Researcher: The target is molybdopterin converting factor from Ignicoccus: MKVKVRFYAYLREKIKEKDEFECDCKTAKELFEELLRRYPELQREREEYKDSGLELGVLINGRDWRHLGEIEGDEVKVSVFPPAAGG

The starting nanobody is: EVQLVESGGGLVQPGRSLTLSCAASGFISDDDLYGWYRQAPGKQRELVAAIWDDSTWQADSVRGRFTISRDNAKNSIYLQMNSLRPEDTALYYCARISGDFDASPFKTYWGQGTQVTVSS

Folding the sequences together gives this model.
Amino acid sequence: MKVKVRFYAYLREKIKEKDEFECDCKTAKELFEELLRRYPELQREREEYKDSGLELGVLINGRDWRHLGEIEGDEVKVSVFPPAAGG
Amino acid sequence: EVQLVESGGGLVQPGRSLTLSCAASGFISDDDLYGWYRQAPGKQRELVAAIWDDSTWQADSVRGRFTISRDNAKNSIYLQMNSLRPEDTALYYCARISGDFDASPFKTYWGQGTQVTVSS
């Protein structure tokens, strides 16, 4: 599937504003793991928030990835944003 | 300059509802992330709910209880808070997160905050 990702808030500067890539992903969890592999800055951000119990915000076609199972379609939109006021 | 003004906070009993409002002085852009954050004493200011374009997001702690919405005609963002709990007690901030209309992509425009206190 074709993935169109957009990064919000301070992630736009640390990573980039937009990107596109192909993923042979069947589930939201697979897509989330692919994002962490492609953008190592995201894992660094997750480590900064783990003591607060906060998690990186990721929407797949406007829905929270944590509540999705399988994803369908030839193209998906992904939005990525930090869960707290950044520093 | 963007200015944000929150209103609607107050003291309520557990299980009750409140609606927070955030009036913006500029236009609302589809490319900007608008959010409600909250901060309890000694804690990090955390994102509670967010809206951009036609998508919304909610933190797990408020999922199913809080709903963010916007009204472009009124330049306003709303947070409907249902089934309030004591742990929702915090200062709630409206925020506009944008890099599109200023020199700094990290610039976050904050309101002054509105206090929500949930106690019996």

Modeller: All structures and outcomes here are computed predictions, not measurements.

Researcher: The first design has T56V, D100T and F106Y. Binder Thr56 grazes target Leu59 and Gly62, binder Asp100 grazes target Arg12, and binder Phe106 rests on target Tyr10 and Glu13. Is predicted binding increased, decreased or unchanged?

Modeller: Greatly increased, so this becomes the incumbent, the design we build on. Val56 stays peripheral, while Thr100 gains a backbone hydrogen bond to target Arg12. Tyr106 adds one to target Glu13 and reaches Ala9, and binder Phe101 now meets target Arg6. The CDR3 loop may sit better, but no single replacement can take the credit.

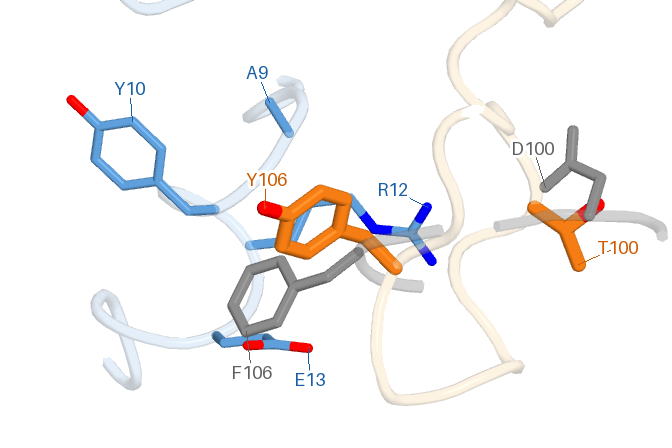
F106Y and D100T by target Ala9, Tyr10, Arg12 and Glu13, with the old binder overlaid on the new pose (old side chains gray, new orange, target blue). Here and below, any dashes link polar atoms that lie close in one sampled model; the text goes by what most predictions agree on, which may be fewer bonds.

Researcher: In CDR3, Ala103 only brushes target Arg12. Is A103E likely to hurt the interaction?

Modeller: Yes, it is predicted to. Glu103 finds no stable partner, so its charge probably goes uncompensated.

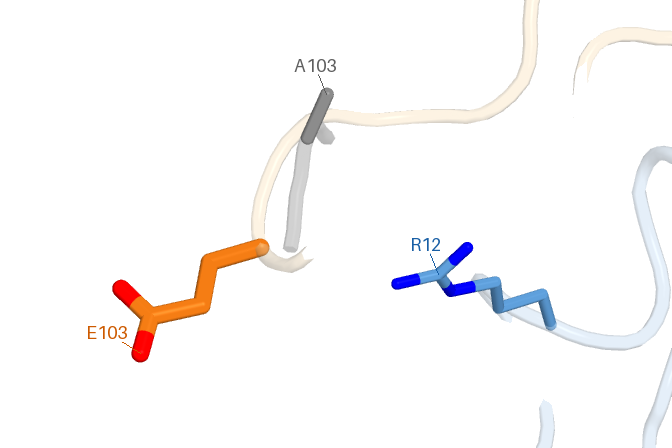
A103E beside target Arg12.

Researcher: Binder Leu33 lies against target Tyr8 and Phe81, Ser55 skims target Leu59 and Gly62, and Tyr106 contacts target Ala9, Tyr10 and Glu13. Are L33G, S55Y and Y106L together a help, a hindrance or neither?

Modeller: A large predicted hindrance, leaving no reliable pose. Losing Leu33's hydrophobic packing may contribute, though the effects cannot be separated.

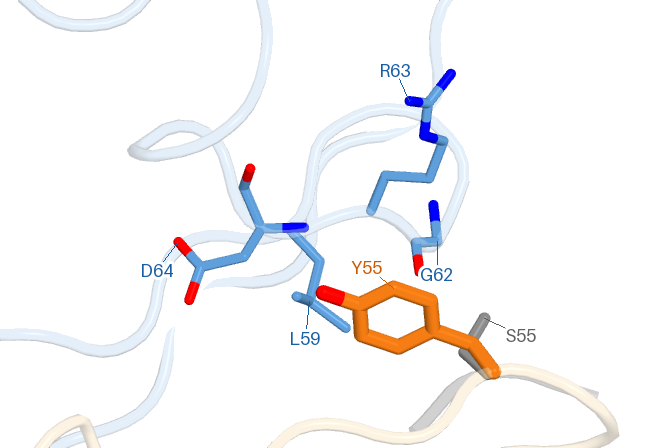
S55Y overlaid on the earlier pose, near target Leu59, Gly62, Arg63 and Asp64.

Researcher: Binder Thr100 bonds to target Arg12, Phe101 touches target Arg6, and Tyr106 covers target Ala9, Tyr10 and Glu13. After T100D, F101Y and Y106V, is modelled binding more or less avid?

Modeller: Apparently neither, so the incumbent stays. Both backbone hydrogen bonds survive. Val106 trades target Tyr10 for Arg12, while Tyr101 hydrogen-bonds to target Arg6 and reaches Arg12 and Glu17. Gains and losses may cancel.

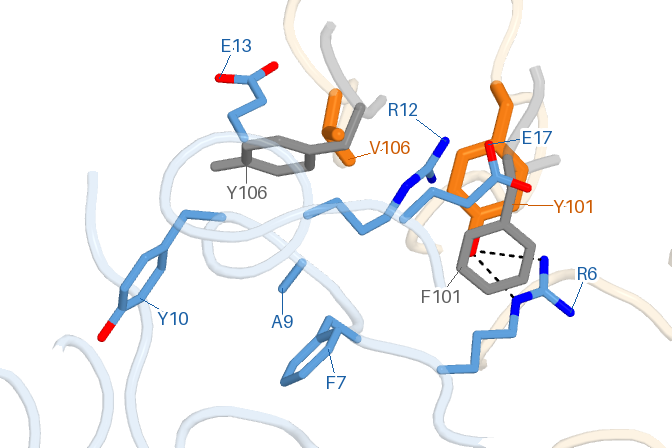
Y106V and F101Y among target Arg6, Tyr10, Arg12, Glu13 and Glu17.

Researcher: Binder Gln58 lightly touches target Asp64 and Arg66, while Phe101 and Tyr106 have the contacts just described. Do Q58Y, F101D and Y106I improve recognition?

Modeller: No, predicted recognition worsens. Tyr58 stays marginal, Asp101 has no lasting contact, and Ile106 touches only target Arg12 and Glu13. The backbone bonds from binder positions 100 and 106 disappear, suggesting a looser CDR3.

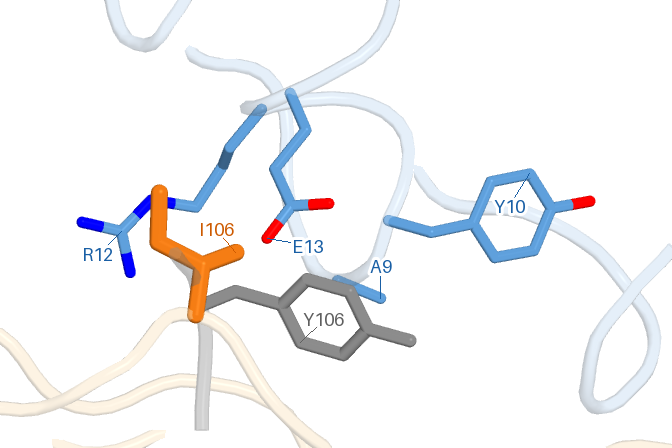
Y106I beside target Ala9, Tyr10, Arg12 and Glu13.

Researcher: In CDR2, Trp57 covers target Gly57, Leu59 and Phe81 and hydrogen-bonds to Asp64. How would you classify W57Y combined with F101Y, by target Arg6, and Y106F, by target Tyr10?

Modeller: Predicted binding is decreased. Tyr57 loses target Phe81 and Asp64, and binder Leu47 releases target Pro83. Those losses probably outweigh Tyr101's new bonds to target Val5 and Arg12. Phe106 keeps the tyrosine's contacts.

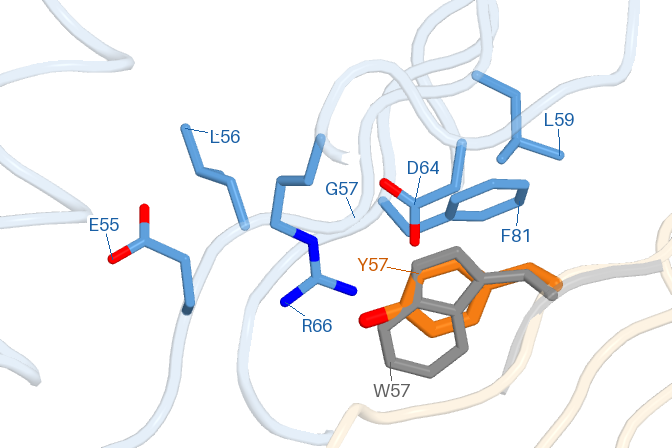
W57Y among target Gly57, Leu59, Asp64 and Phe81.

Researcher: Gly99 in CDR3 hardly reaches target Arg12. Is G99Y likely to hurt?

Modeller: No, it is predicted to help, and this design becomes the incumbent. Tyr99 lies against target Arg6, Tyr8 and Arg12 and hydrogen-bonds to Arg12. Aromatic rings pair well with arginine's flat, charged end, which plausibly explains the gain.

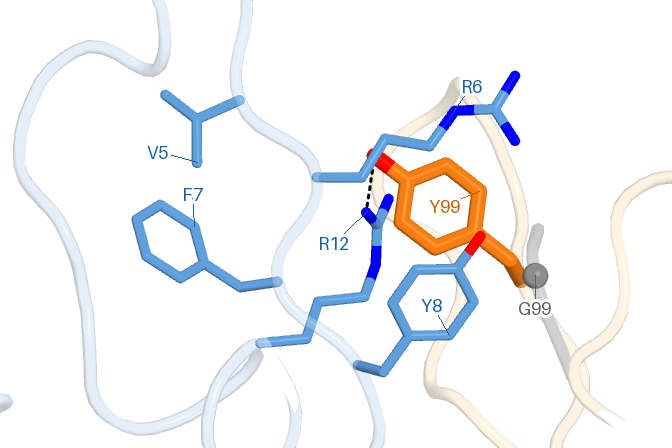
G99Y beside target Arg6, Tyr8 and Arg12.

Researcher: Alongside those Tyr99 contacts, binder Trp57 covers target Gly57, Leu59 and Phe81, and Gln58 now has a backbone bond to target Arg66. What is your verdict on W57Y, Q58Y and Y99N?

Modeller: A hindrance, by prediction. Tyr57 keeps its neighbours, but Tyr58 and Asn99 make only glancing contact. Binder Asp31 loses its salt bridge to target Arg6, and Leu33 leaves target Phe81. These scattered losses probably add up.

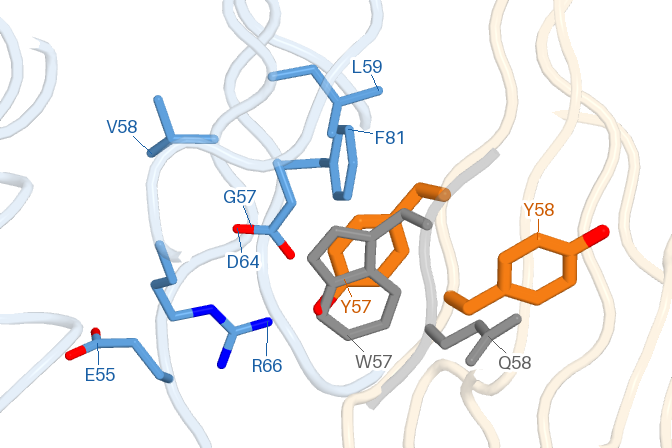
W57Y and Q58Y near target Leu59, Asp64, Arg66 and Phe81.

Researcher: W57Q alone replaces the ring over target Gly57, Leu59 and Phe81. Is binding expected to be more or less avid?

Modeller: Far less avid, it seems, with no dependable pose. Glutamine is smaller and polar, and presumably cannot cover this hydrophobic patch.

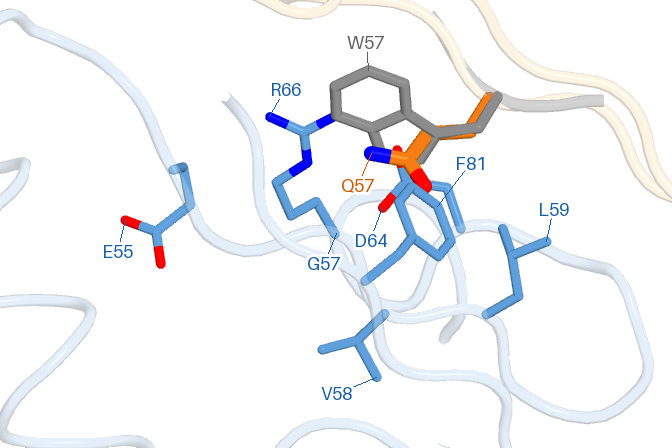
W57Q overlaid on the earlier pose, by target Gly57, Leu59 and Phe81.

Researcher: Trp52 in CDR2 leans on target Tyr8 and hydrogen-bonds to it. Does W52V improve recognition?

Modeller: Yes, predicted recognition improves greatly, giving a new incumbent. Val52 still touches target Tyr8, without the hydrogen bond, and binder Ala50 now reaches target Phe81. Removing bulk may let the surfaces settle closer.

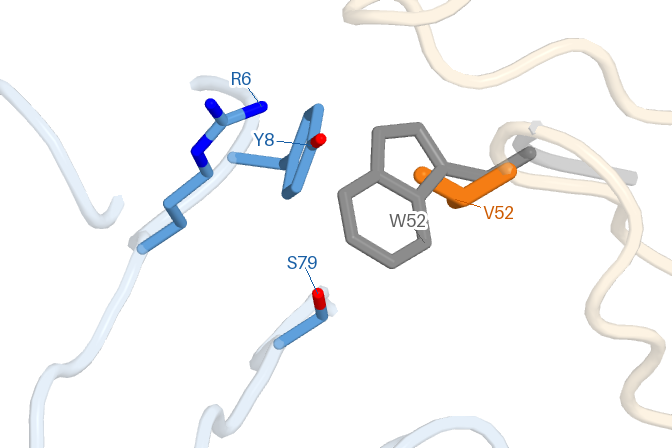
W52V near target Arg6, Tyr8 and Ser79.

Researcher: Binder Ser55 now rests on target Gly62, Trp57 on its patch plus target Asp64, and Tyr99 on target Arg6, Tyr8 and Arg12. Classify the effect of S55A, W57Y and Y99D.

Modeller: Computed binding is sharply decreased. Ala55 and Tyr57 keep the same partners, but binder Ala50 loses target Phe81. Asp99 forms salt bridges with both arginines yet sits near target Glu17. Repulsion and lost packing may outweigh the bridges.

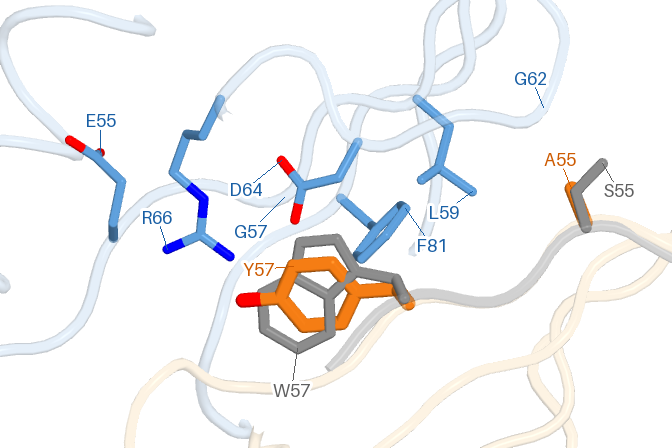
W57Y and S55A by target Leu59, Gly62, Asp64 and Phe81.

Researcher: Binder Tyr106 sits against target Ala9, Tyr10 and Glu13. Would Y106R hurt?

Modeller: Yes, the predicted harm is severe, and no credible pose emerges. A positive charge near target Arg12 could be responsible, but there are no contacts to confirm that.

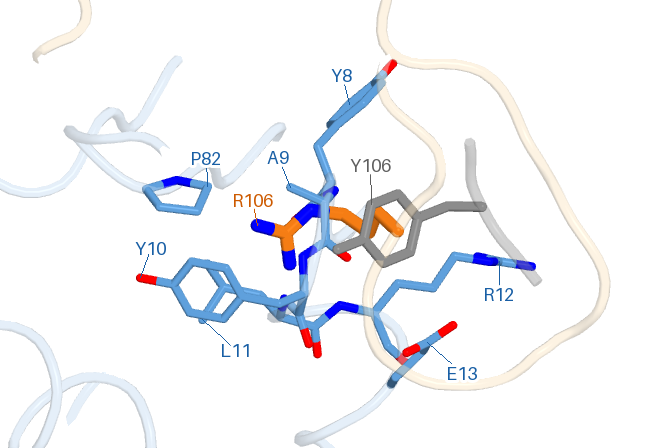
Y106R overlaid on the earlier pose, near target Ala9, Tyr10, Arg12 and Glu13.

Researcher: Binder Ser55, Thr100 and Phe101 contact target Gly62, Arg12 and Arg6, respectively. Are S55Y, T100V and F101L a help, a hindrance or neither?

Modeller: A major predicted hindrance, with the binder's placement uncertain. Both designs containing S55Y behave this way, hinting at crowding near target Gly62, though neither isolates it.

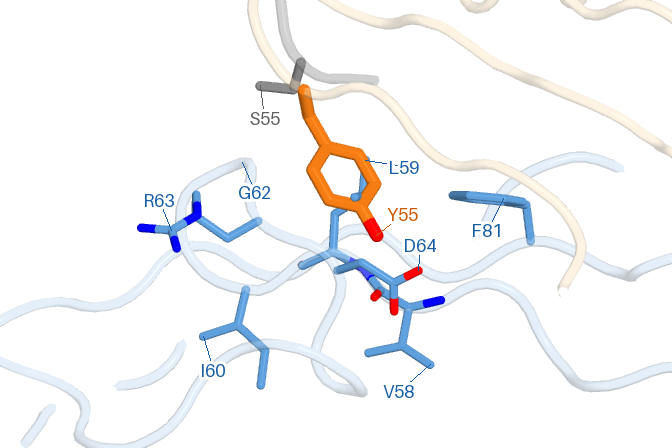
S55Y overlaid on the earlier pose, by target Leu59, Gly62 and Asp64.

Researcher: Binder Tyr99 and Phe101 share target Arg6, with Tyr99 also on target Tyr8 and Arg12, and Tyr106 around target Tyr10. After Y99D, F101Y and Y106F, is binding more or less avid?

Modeller: Less avid, in the prediction. Asp99 forms a salt bridge with target Arg6 but again approaches Glu17. Tyr101 makes only faint contact, while Phe106 keeps its packing. The missing ring at 99 is a plausible cause.

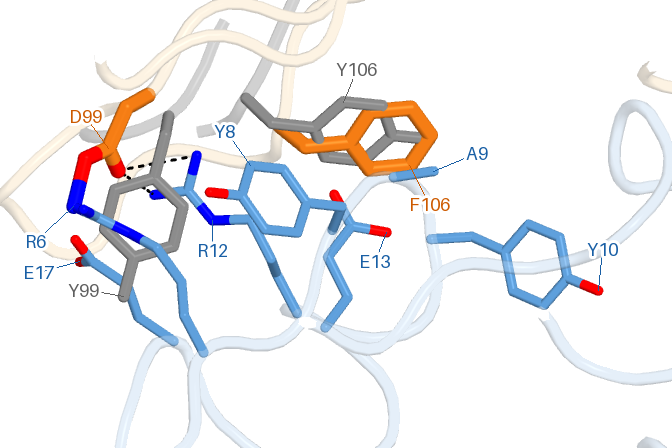
Y99D and Y106F among target Arg6, Tyr10, Arg12, Glu13 and Glu17.

Researcher: Binder Ala50, Val52 and Phe101 touch target Phe81, Tyr8 and Arg6, respectively. Do A50I, V52M and F101W improve recognition?

Modeller: No, modelled recognition is much worse. Ile50 and Trp101 keep their partners, but Met52 only skims target Tyr8, Leu59 and Ser79. All three replacements add bulk, which may spoil the close fit.

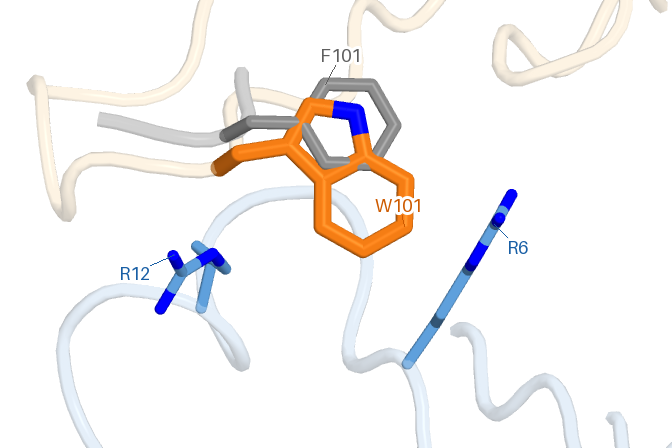
F101W beside target Arg6 and Arg12.

Researcher: Leu33 in CDR1 nestles against target Tyr8 and Phe81. Does L33R leave predicted binding increased, decreased or unchanged?

Modeller: Greatly decreased, with no trustworthy pose. Burying a long, charged side chain where leucine fits is probably costly.

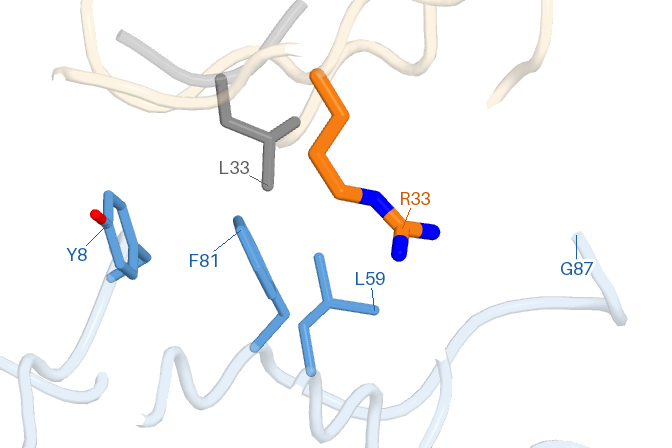
L33R overlaid on the earlier pose, near target Tyr8, Leu59 and Phe81.

Researcher: Binder Gln58 and Thr100 make backbone bonds to target Arg66 and Arg12, respectively, and Tyr99 spans target Arg6, Tyr8 and Arg12. Are Q58E, Y99M and T100D likely to hurt?

Modeller: Yes, they are expected to. Glu58 keeps its bond, and Met99 keeps the packing but not the hydrogen bond to target Arg12. Binder Asp100 and Phe101 lose their hold, which seems to outweigh gains elsewhere.

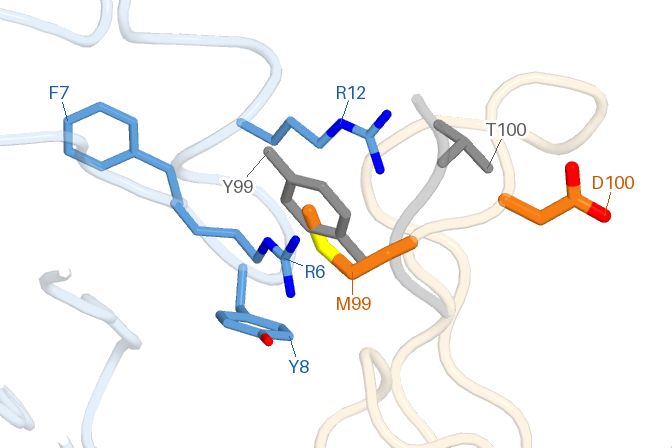
Y99M and T100D by target Arg6, Phe7, Tyr8 and Arg12.

Researcher: Y106A removes the ring lying on target Ala9, Tyr10 and Glu13. Is that a help, a hindrance or neither?

Modeller: Neither, really: predicted binding is about the same, and the incumbent stays. Ala106 touches only target Ala9, while binder Ile97 picks up target Tyr8. The ring appears dispensable despite its contacts.

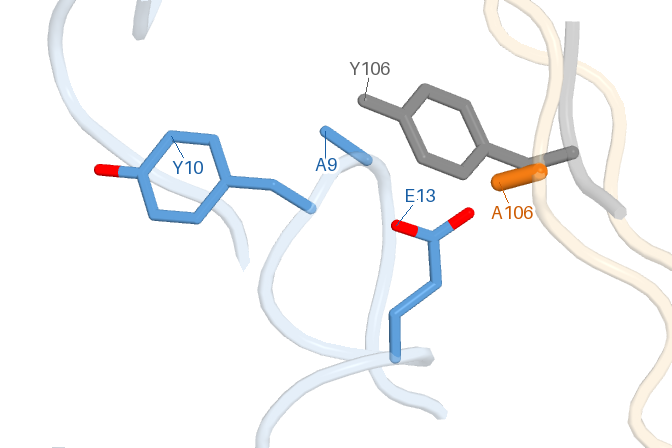
Y106A beside target Ala9, Tyr10 and Glu13.

Researcher: Which design is best overall?

Modeller: The incumbent carrying W52V, T56V, G99Y, D100T and F106Y, predicted to bind far better than the start: EVQLVESGGGLVQPGRSLTLSCAASGFISDDDLYGWYRQAPGKQRELVAAIVDDSVWQADSVRGRFTISRDNAKNSIYLQMNSLRPEDTALYYCARISYTFDASPYKTYWGQGTQVTVSS

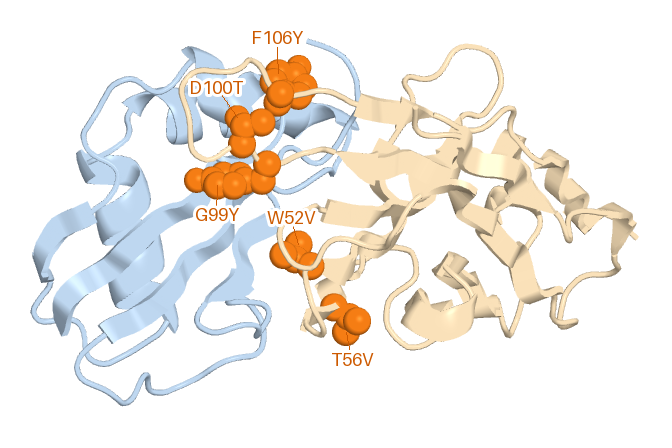
The whole final complex, with the target pale blue, the binder pale orange and side chains that differ from the start as orange spheres.

Researcher: What does this target want from a binder?

Modeller: The predictions favor closely fitted hydrophobic cover for target Tyr8, Leu59 and Phe81. On the binder, that means leucine at 33, tryptophan at 57 and compact residues such as Ala50 and Val52. They also favor tyrosine at 99, which combines packing with a hydrogen bond to target Arg12, supported by CDR3 backbone bonds and a ring at 101 against target Arg6.

Around this core, binder Arg45 and Leu47 pair with the backbone of target Ala85 and Pro83, and binder Asp31 and Asp60 form salt bridges with target Arg6 and Arg66, though no replacement tests these.

The clearest things to avoid in the binder are arginine at 33 or 106, glutamine at 57, tryptophan at 52 and glutamate at 103. Tyrosine at 55 or 57 and aspartate at 99 also look unfavorable, but appear only in combinations. Position 106 can be as small as alanine with little predicted change.